Our target is a YdeI/OmpD-associated family protein from the bacterium *Thermocaproicibacter melissae*, or possibly one domain of it, and the binder is a nanobody. Residues are counted straight along each chain as shown.

Target: MMDDKKKSGAELPIGLMMSLAMNPDAMKNFSQLDDEKQSSVIRYIESANTGDEARTRIGDAVDELSKGNIQFFG

Starting nanobody: QVQLVESGGGLVQAEGSLRLSCLVSGDVFSTNYMGWYRQAPGKQREFVARITRDGDTAYADSVRGRFTISKDNSKKTLYLQMGSLQPEDTAVYYCRLFGTESYWGQGTQVTVSS

Both the structures and the binding changes I describe were computed; nobody measured them.

Trial 1 was A58S + Y59T, at the end of the nanobody's second binding loop, CDR2. A58 made slight contact with the target's Q71, F72 and G74, and Y59 only grazed Q71. The pair was predicted to leave binding essentially unchanged, so neither change was kept. S58 gained a hydrogen bond to the backbone of Q71, while T59 still only grazed that residue. One added polar contact at this edge probably counted for little.

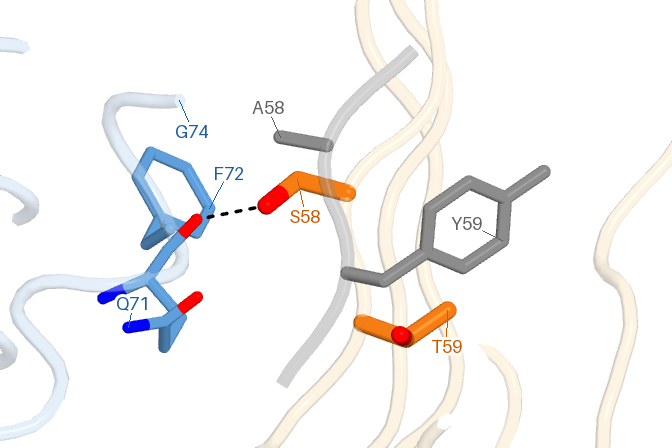
Close-up of A58S + Y59T, with the old side chains in gray, the new ones in orange and the target's Q71, F72 and G74 in blue. Only one of the repeated predictions is pictured each time, with dashes for its possible hydrogen bonds; some don't hold up in repeat predictions, and the text doesn't count them.

Trial 2 returned to the starting design with N32S + R53S. N32, in the first loop, CDR1, lightly touched the target's E53. The binder's own R53, in CDR2, hydrogen-bonded to N49 and to the backbone of S47, but sat near the target's R57, a like charge. Again there was no meaningful predicted change in binding, and the starting design stayed in place. Neither serine held a steady contact. Perhaps losing R53's hydrogen bonds was offset by removing a positive charge from near R57.

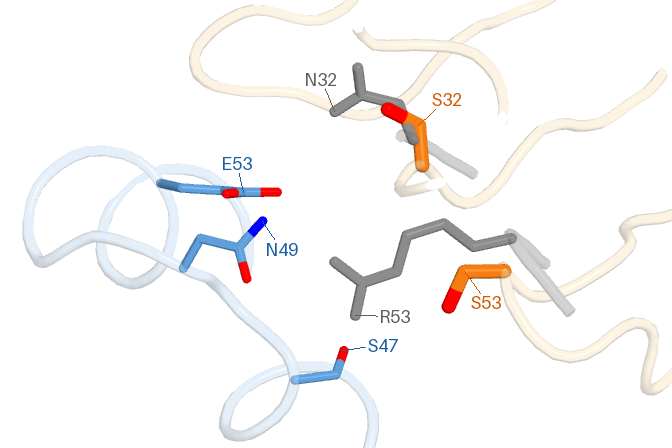
Close-up of N32S + R53S, with the target's S47, N49 and E53.

Trial 3 was S30N + F98S. S30, in CDR1, had no steady contact with the target; F98, in the third loop, CDR3, lay against the target's F72. This pair was predicted to improve binding greatly, and both changes were carried forward. S98 now hydrogen-bonded to D60, while N30 still touched nothing steadily. Nearby, N32 lay against R57 and its backbone hydrogen-bonded to it, and Y33 settled against D60. A small polar side chain may suit the acidic D60 better than a greasy ring did, though the pair was never split.

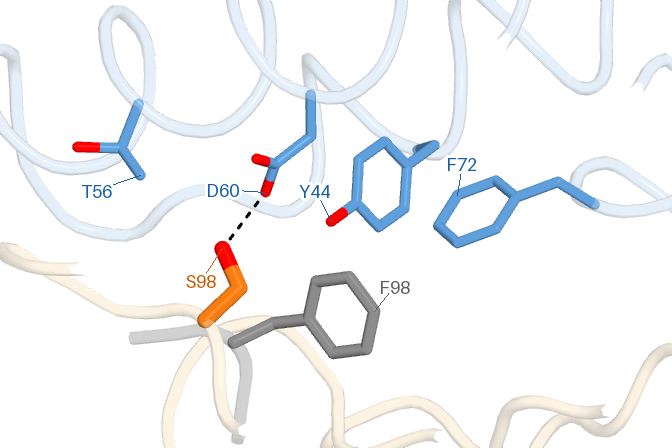
Close-up of F98S, with the target's Y44, T56, D60 and F72.

Trial 4 took that new best design so far and made G99N + T100I, both in CDR3. Each original residue had only light contact with the target's T56. The change was predicted to impair binding severely, and it was dropped. N99 still grazed T56, and I100 lightly touched T56 and D52. Those contacts hardly differ from before, so they don't explain so large a loss. A greasy isoleucine near the charged D52 may be part of it.

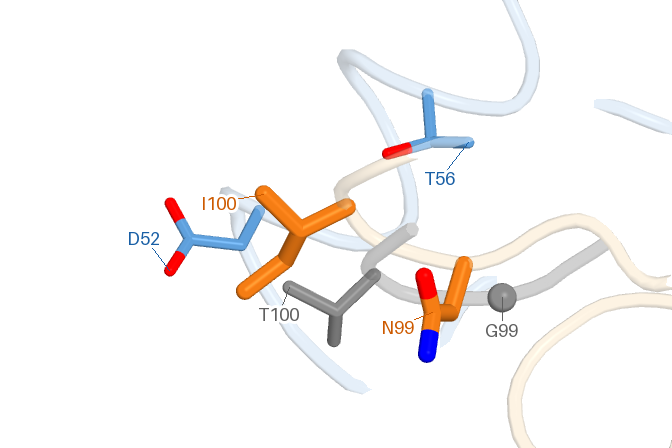
Close-up of G99N + T100I, with the target's D52 and T56.

Trial 5 was R50Y + G99A. R50, in CDR2, lay against the target's F72 and its side chain hydrogen-bonded to that residue's backbone; G99 grazed T56. Binding was predicted to suffer badly, and the best design so far stood. The model could not place this variant reliably, so its new contacts can't be read. Tyrosine lacks arginine's positive charge and long, flexible reach, which may be why it was a poor substitute.

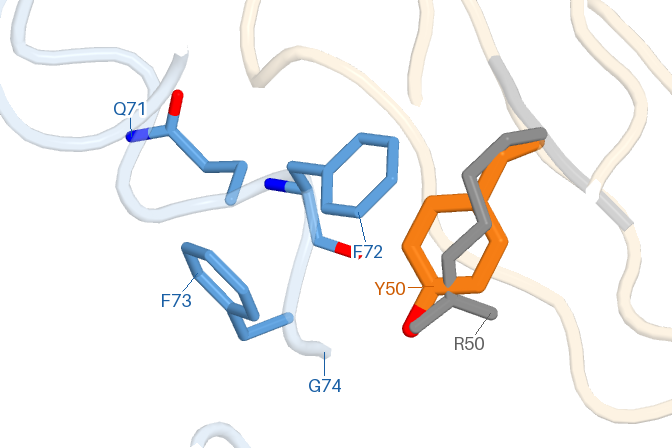
Close-up of R50Y, laid onto the earlier design's pose, with the target's Q71, F72, F73 and G74.

Trial 6 was T52L + S98A. T52, in CDR2, rested against the target's Y44, and S98 held its hydrogen bond to D60. Together the changes were predicted to impair binding, and they were not kept. L52 still rested against Y44, but A98 only skimmed D60. N32 swapped its backbone bond with R57 for a hydrogen bond to Y44, and R53 lost its bond to the backbone of S47. Alanine's side chain cannot hydrogen-bond to D60, a likely part of the cost.

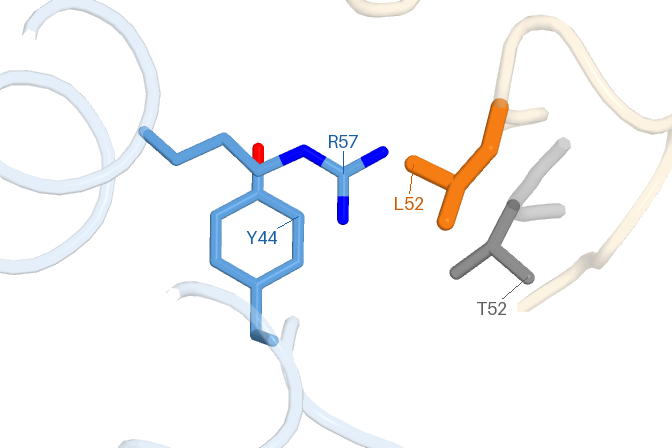
Close-up of T52L, with the target's Y44 and R57.

Trial 7 was Y33F + R50Y. Y33, in CDR1, lay against the target's D60 and F72, and R50 gripped F72 as before. A severe loss of binding was predicted, and the pair was rejected. No dependable pose came out, so there are no new contacts to describe. Phenylalanine keeps the aromatic ring, so the loss of arginine's charge is the more natural suspect.

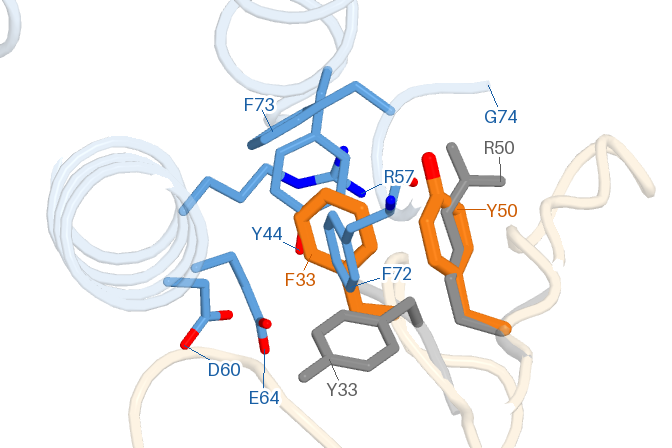
Close-up of Y33F + R50Y, laid onto the earlier design's pose, with the target's Y44, R57, D60, E64, F72, F73 and G74.

Trial 8 was Y59R + G99T. Y59 grazed the target's Q71, and G99 grazed T56. This, too, was predicted to impair binding, and the design from trial 3 remained the one to beat. R59 did no more than Y59 had. The backbone of T99 picked up a hydrogen bond to T56, while N32's backbone lost its bond to R57. That is roughly an even trade, so the contacts don't clearly explain the decline.

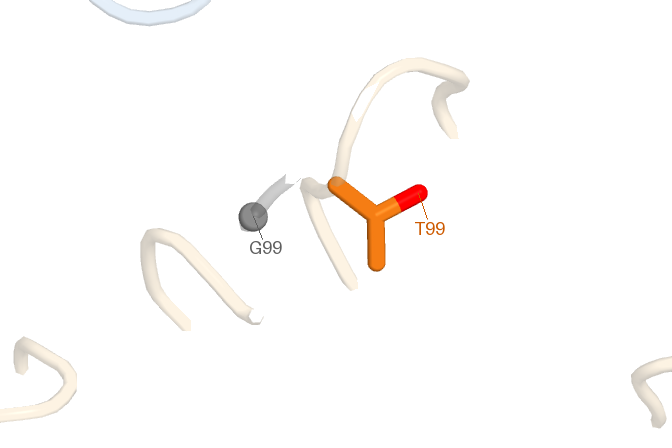
Close-up of G99T, where no target residue is close enough to be drawn.

Trial 9 was T31V + R50Y. T31, in CDR1, lightly touched the target's E53, and R50 made its usual contacts with F72. The prediction was a large drop in binding, and neither change was adopted. Once more the variant had no trustworthy pose. With T31 contributing so little contact, the loss of arginine's charge and reach is the likelier cause, but this trial alone can't prove it.

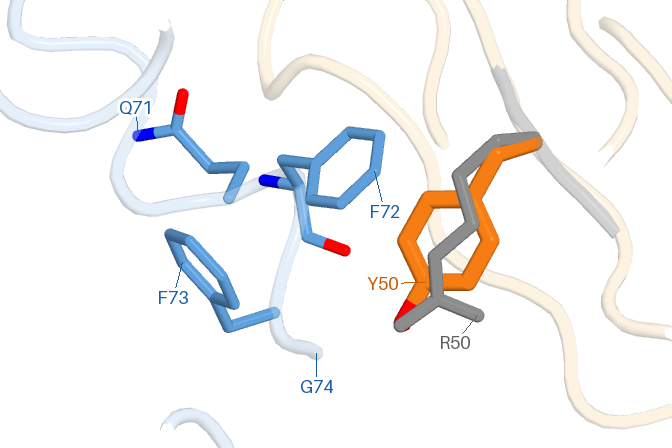
Close-up of R50Y, laid onto the earlier design's pose, with the target's Q71, F72, F73 and G74.

Trial 10 was T31H + Y33S. T31 touched the target's E53 lightly, and Y33 covered D60 and F72. The pair was predicted to impair binding, and it went no further. H31 found no steady partner. S33 hydrogen-bonded to Y44, and R50 moved against Y44 as well, but N32's backbone bond to R57 and R53's bond to the backbone of S47 were lost. Serine is probably too small to cover F72 as the ring had.

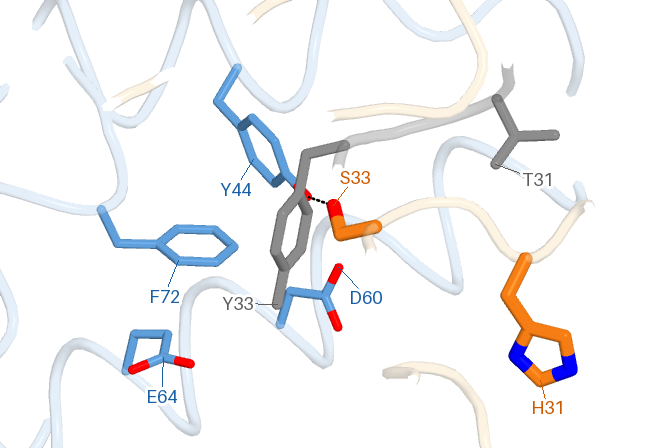
Close-up of T31H + Y33S, with the target's Y44, D60, E64 and F72.

Trial 11 was T31W + N32G. T31 still only brushed the target's E53, while N32 lay against R57 and hydrogen-bonded to it through its backbone. Binding was predicted to weaken, so both changes were discarded. W31 made no steady contact, and G32 had only faint ones with Y44, T56 and D60. R53 lost its salt bridge with the target's E53, and R96 came near K67, a like charge. Glycine has no side chain with which to cover R57, which may have contributed.

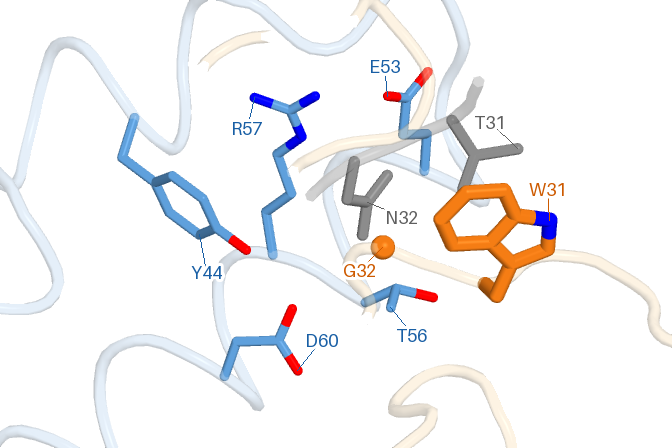
Close-up of T31W + N32G, with the target's Y44, E53, T56, R57 and D60.

Trial 12 was N32Y + S102K. N32 had the R57 contacts just described, and S102, in CDR3, had no steady contact with the target. The pair was predicted to improve binding, and both changes were carried forward. Y32 lay against E53 and T56, and K102 formed a salt bridge with D60. There were losses too: T52 came away from Y44, and R96 lost its salt bridge with E64. The new pairing of opposite charges at D60 is a plausible source of the gain.

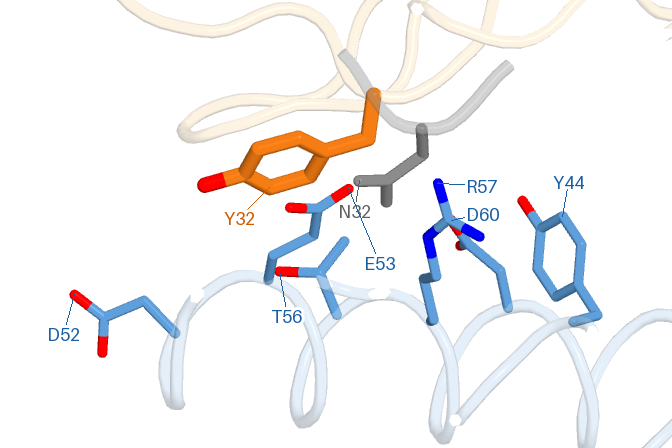
Close-up of N32Y, with the target's Y44, D52, E53, T56, R57 and D60.

Trial 13, built on that design, was Y33K + G99Q. Y33 lay against the target's D60 and F72, and G99 grazed T56. A severe impairment of binding was predicted, and the design was left as it was. The model gave no reliable placement to read. Lysine could in principle attract D60, but it has no aromatic ring to set against F72, which may matter more.

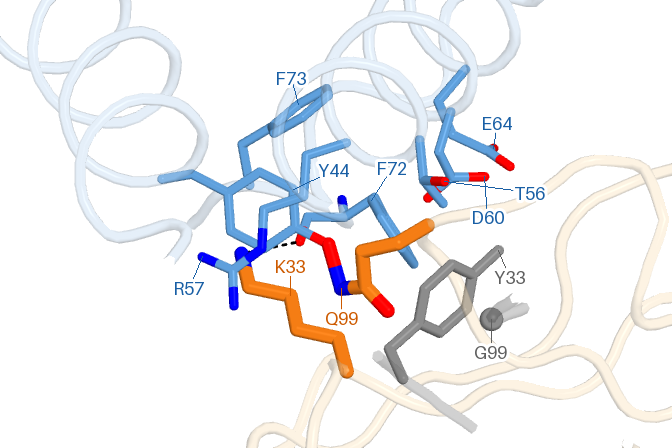
Close-up of Y33K + G99Q, with the target's Y44, T56, R57, D60, E64, F72 and F73.

Trial 14 was Y33I + R53Q. Y33 was still against D60 and F72, and R53 now had a salt bridge with the target's E53 despite lying near R57. Binding was again predicted to fall sharply, and the pair was turned down. I33 shifted to Y44, and Q53 hydrogen-bonded to R57. R96 gained a salt bridge with D63, but Y32 lost its contacts with E53 and T56. Neutral glutamine can't form a salt bridge with E53, one likely cost among several.

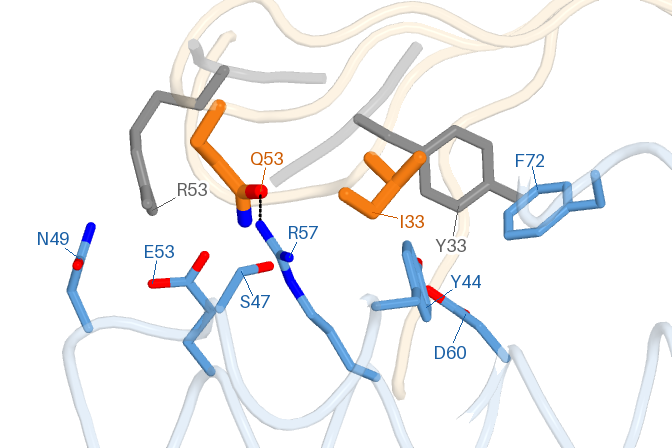
Close-up of Y33I + R53Q, with the target's Y44, S47, N49, E53, R57, D60 and F72.

Trial 15 was Y33L + R50Y. Y33 covered D60 and F72, and R50 lay against Y44 and F72 while bonding to the backbone of F72. The prediction was much poorer binding, and trial 12's design held its place. No dependable pose emerged. Leucine is greasy but not aromatic, and tyrosine is not positively charged, so either change could have hurt.

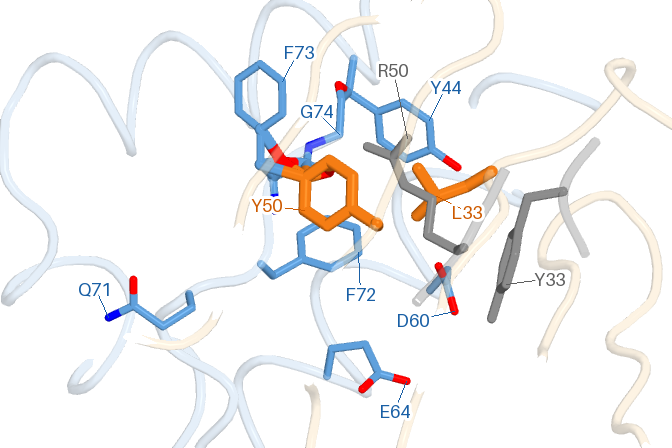
Close-up of Y33L + R50Y, with the target's Y44, D60, E64, Q71, F72, F73 and G74.

Trial 16 was Y32S + Y33F. Y32 rested against the target's E53 and T56, and its neighbor Y33 against D60 and F72. The pair was predicted to improve binding, and both changes were carried forward. S32 lay against T56 and R57 and hydrogen-bonded to D60, while F33 kept Y33's contacts. N30 now reached D52, T52 returned to Y44, and R53 regained its bond to the backbone of S47. At position 33, the ring seems to matter more than tyrosine's hydroxyl.

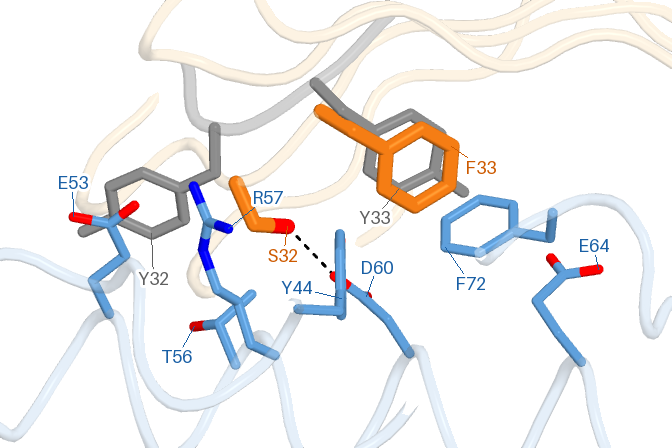
Close-up of Y32S + Y33F, with the target's Y44, E53, T56, R57, D60, E64 and F72.

Trial 17 was S32R + R50Y. S32 had its contacts with T56, R57 and D60, and R50 its hold on F72. Binding was predicted to be severely impaired, and the changes were not kept. The variant could not be placed with any certainty. Arginine at position 32 might repel the target's R57, but R50Y came with it, so the blame can't be divided.

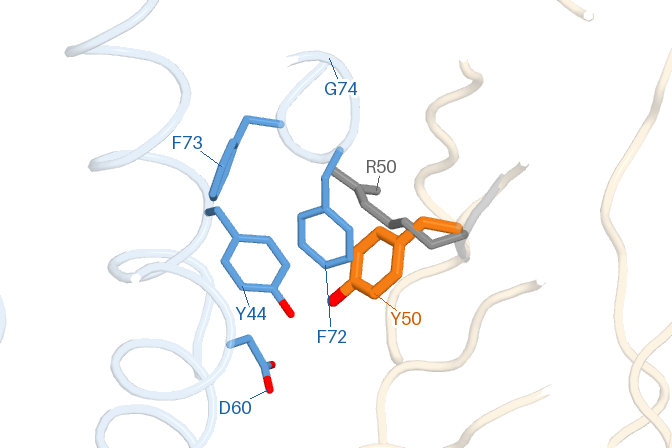
Close-up of R50Y, laid onto the earlier design's pose, with the target's Y44, D60, F72, F73 and G74.

The best design overall was therefore the one from trial 16. It differs from the start by S30N + N32S + Y33F + F98S + S102K, and its predicted binding is far better.

Final nanobody: QVQLVESGGGLVQAEGSLRLSCLVSGDVFNTSFMGWYRQAPGKQREFVARITRDGDTAYADSVRGRFTISKDNSKKTLYLQMGSLQPEDTAVYYCRLSGTEKYWGQGTQVTVSS

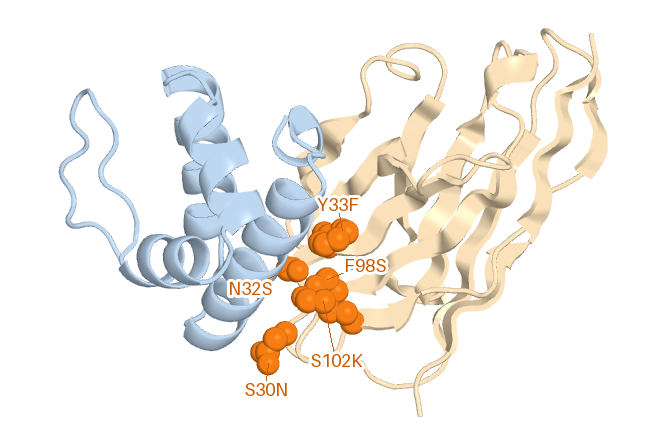
The whole final complex, with the target in pale blue, the binder in pale orange and the side chains that differ from the start shown as orange spheres.

So what do the predictions favor against this target? First, an arginine at binder position 50, reaching the backbone of F72. Every design with R50Y fared far worse, though it always had a partner change. Second, an aromatic ring at position 33, against D60 and F72. Phenylalanine served well there; serine, lysine, isoleucine and leucine all appeared in weaker designs, again never alone.

Third, the acidic D60 seems to welcome small polar side chains at 32 and 98 and a positive charge at 102. Position 32 depends on its surroundings: serine did nothing noticeable in the starting design, yet was part of a gain later. R53 is less certain, since losing it with N32S cost nothing early on, while R53Q with Y33I came with a large loss.

As for what to avoid, keep G99 until it is tested alone, because asparagine, alanine, threonine and glutamine there all came with losses. Be wary of a greasy residue at 100, and don't expect much from the edge at 58 and 59, where new contacts brought no predicted gain.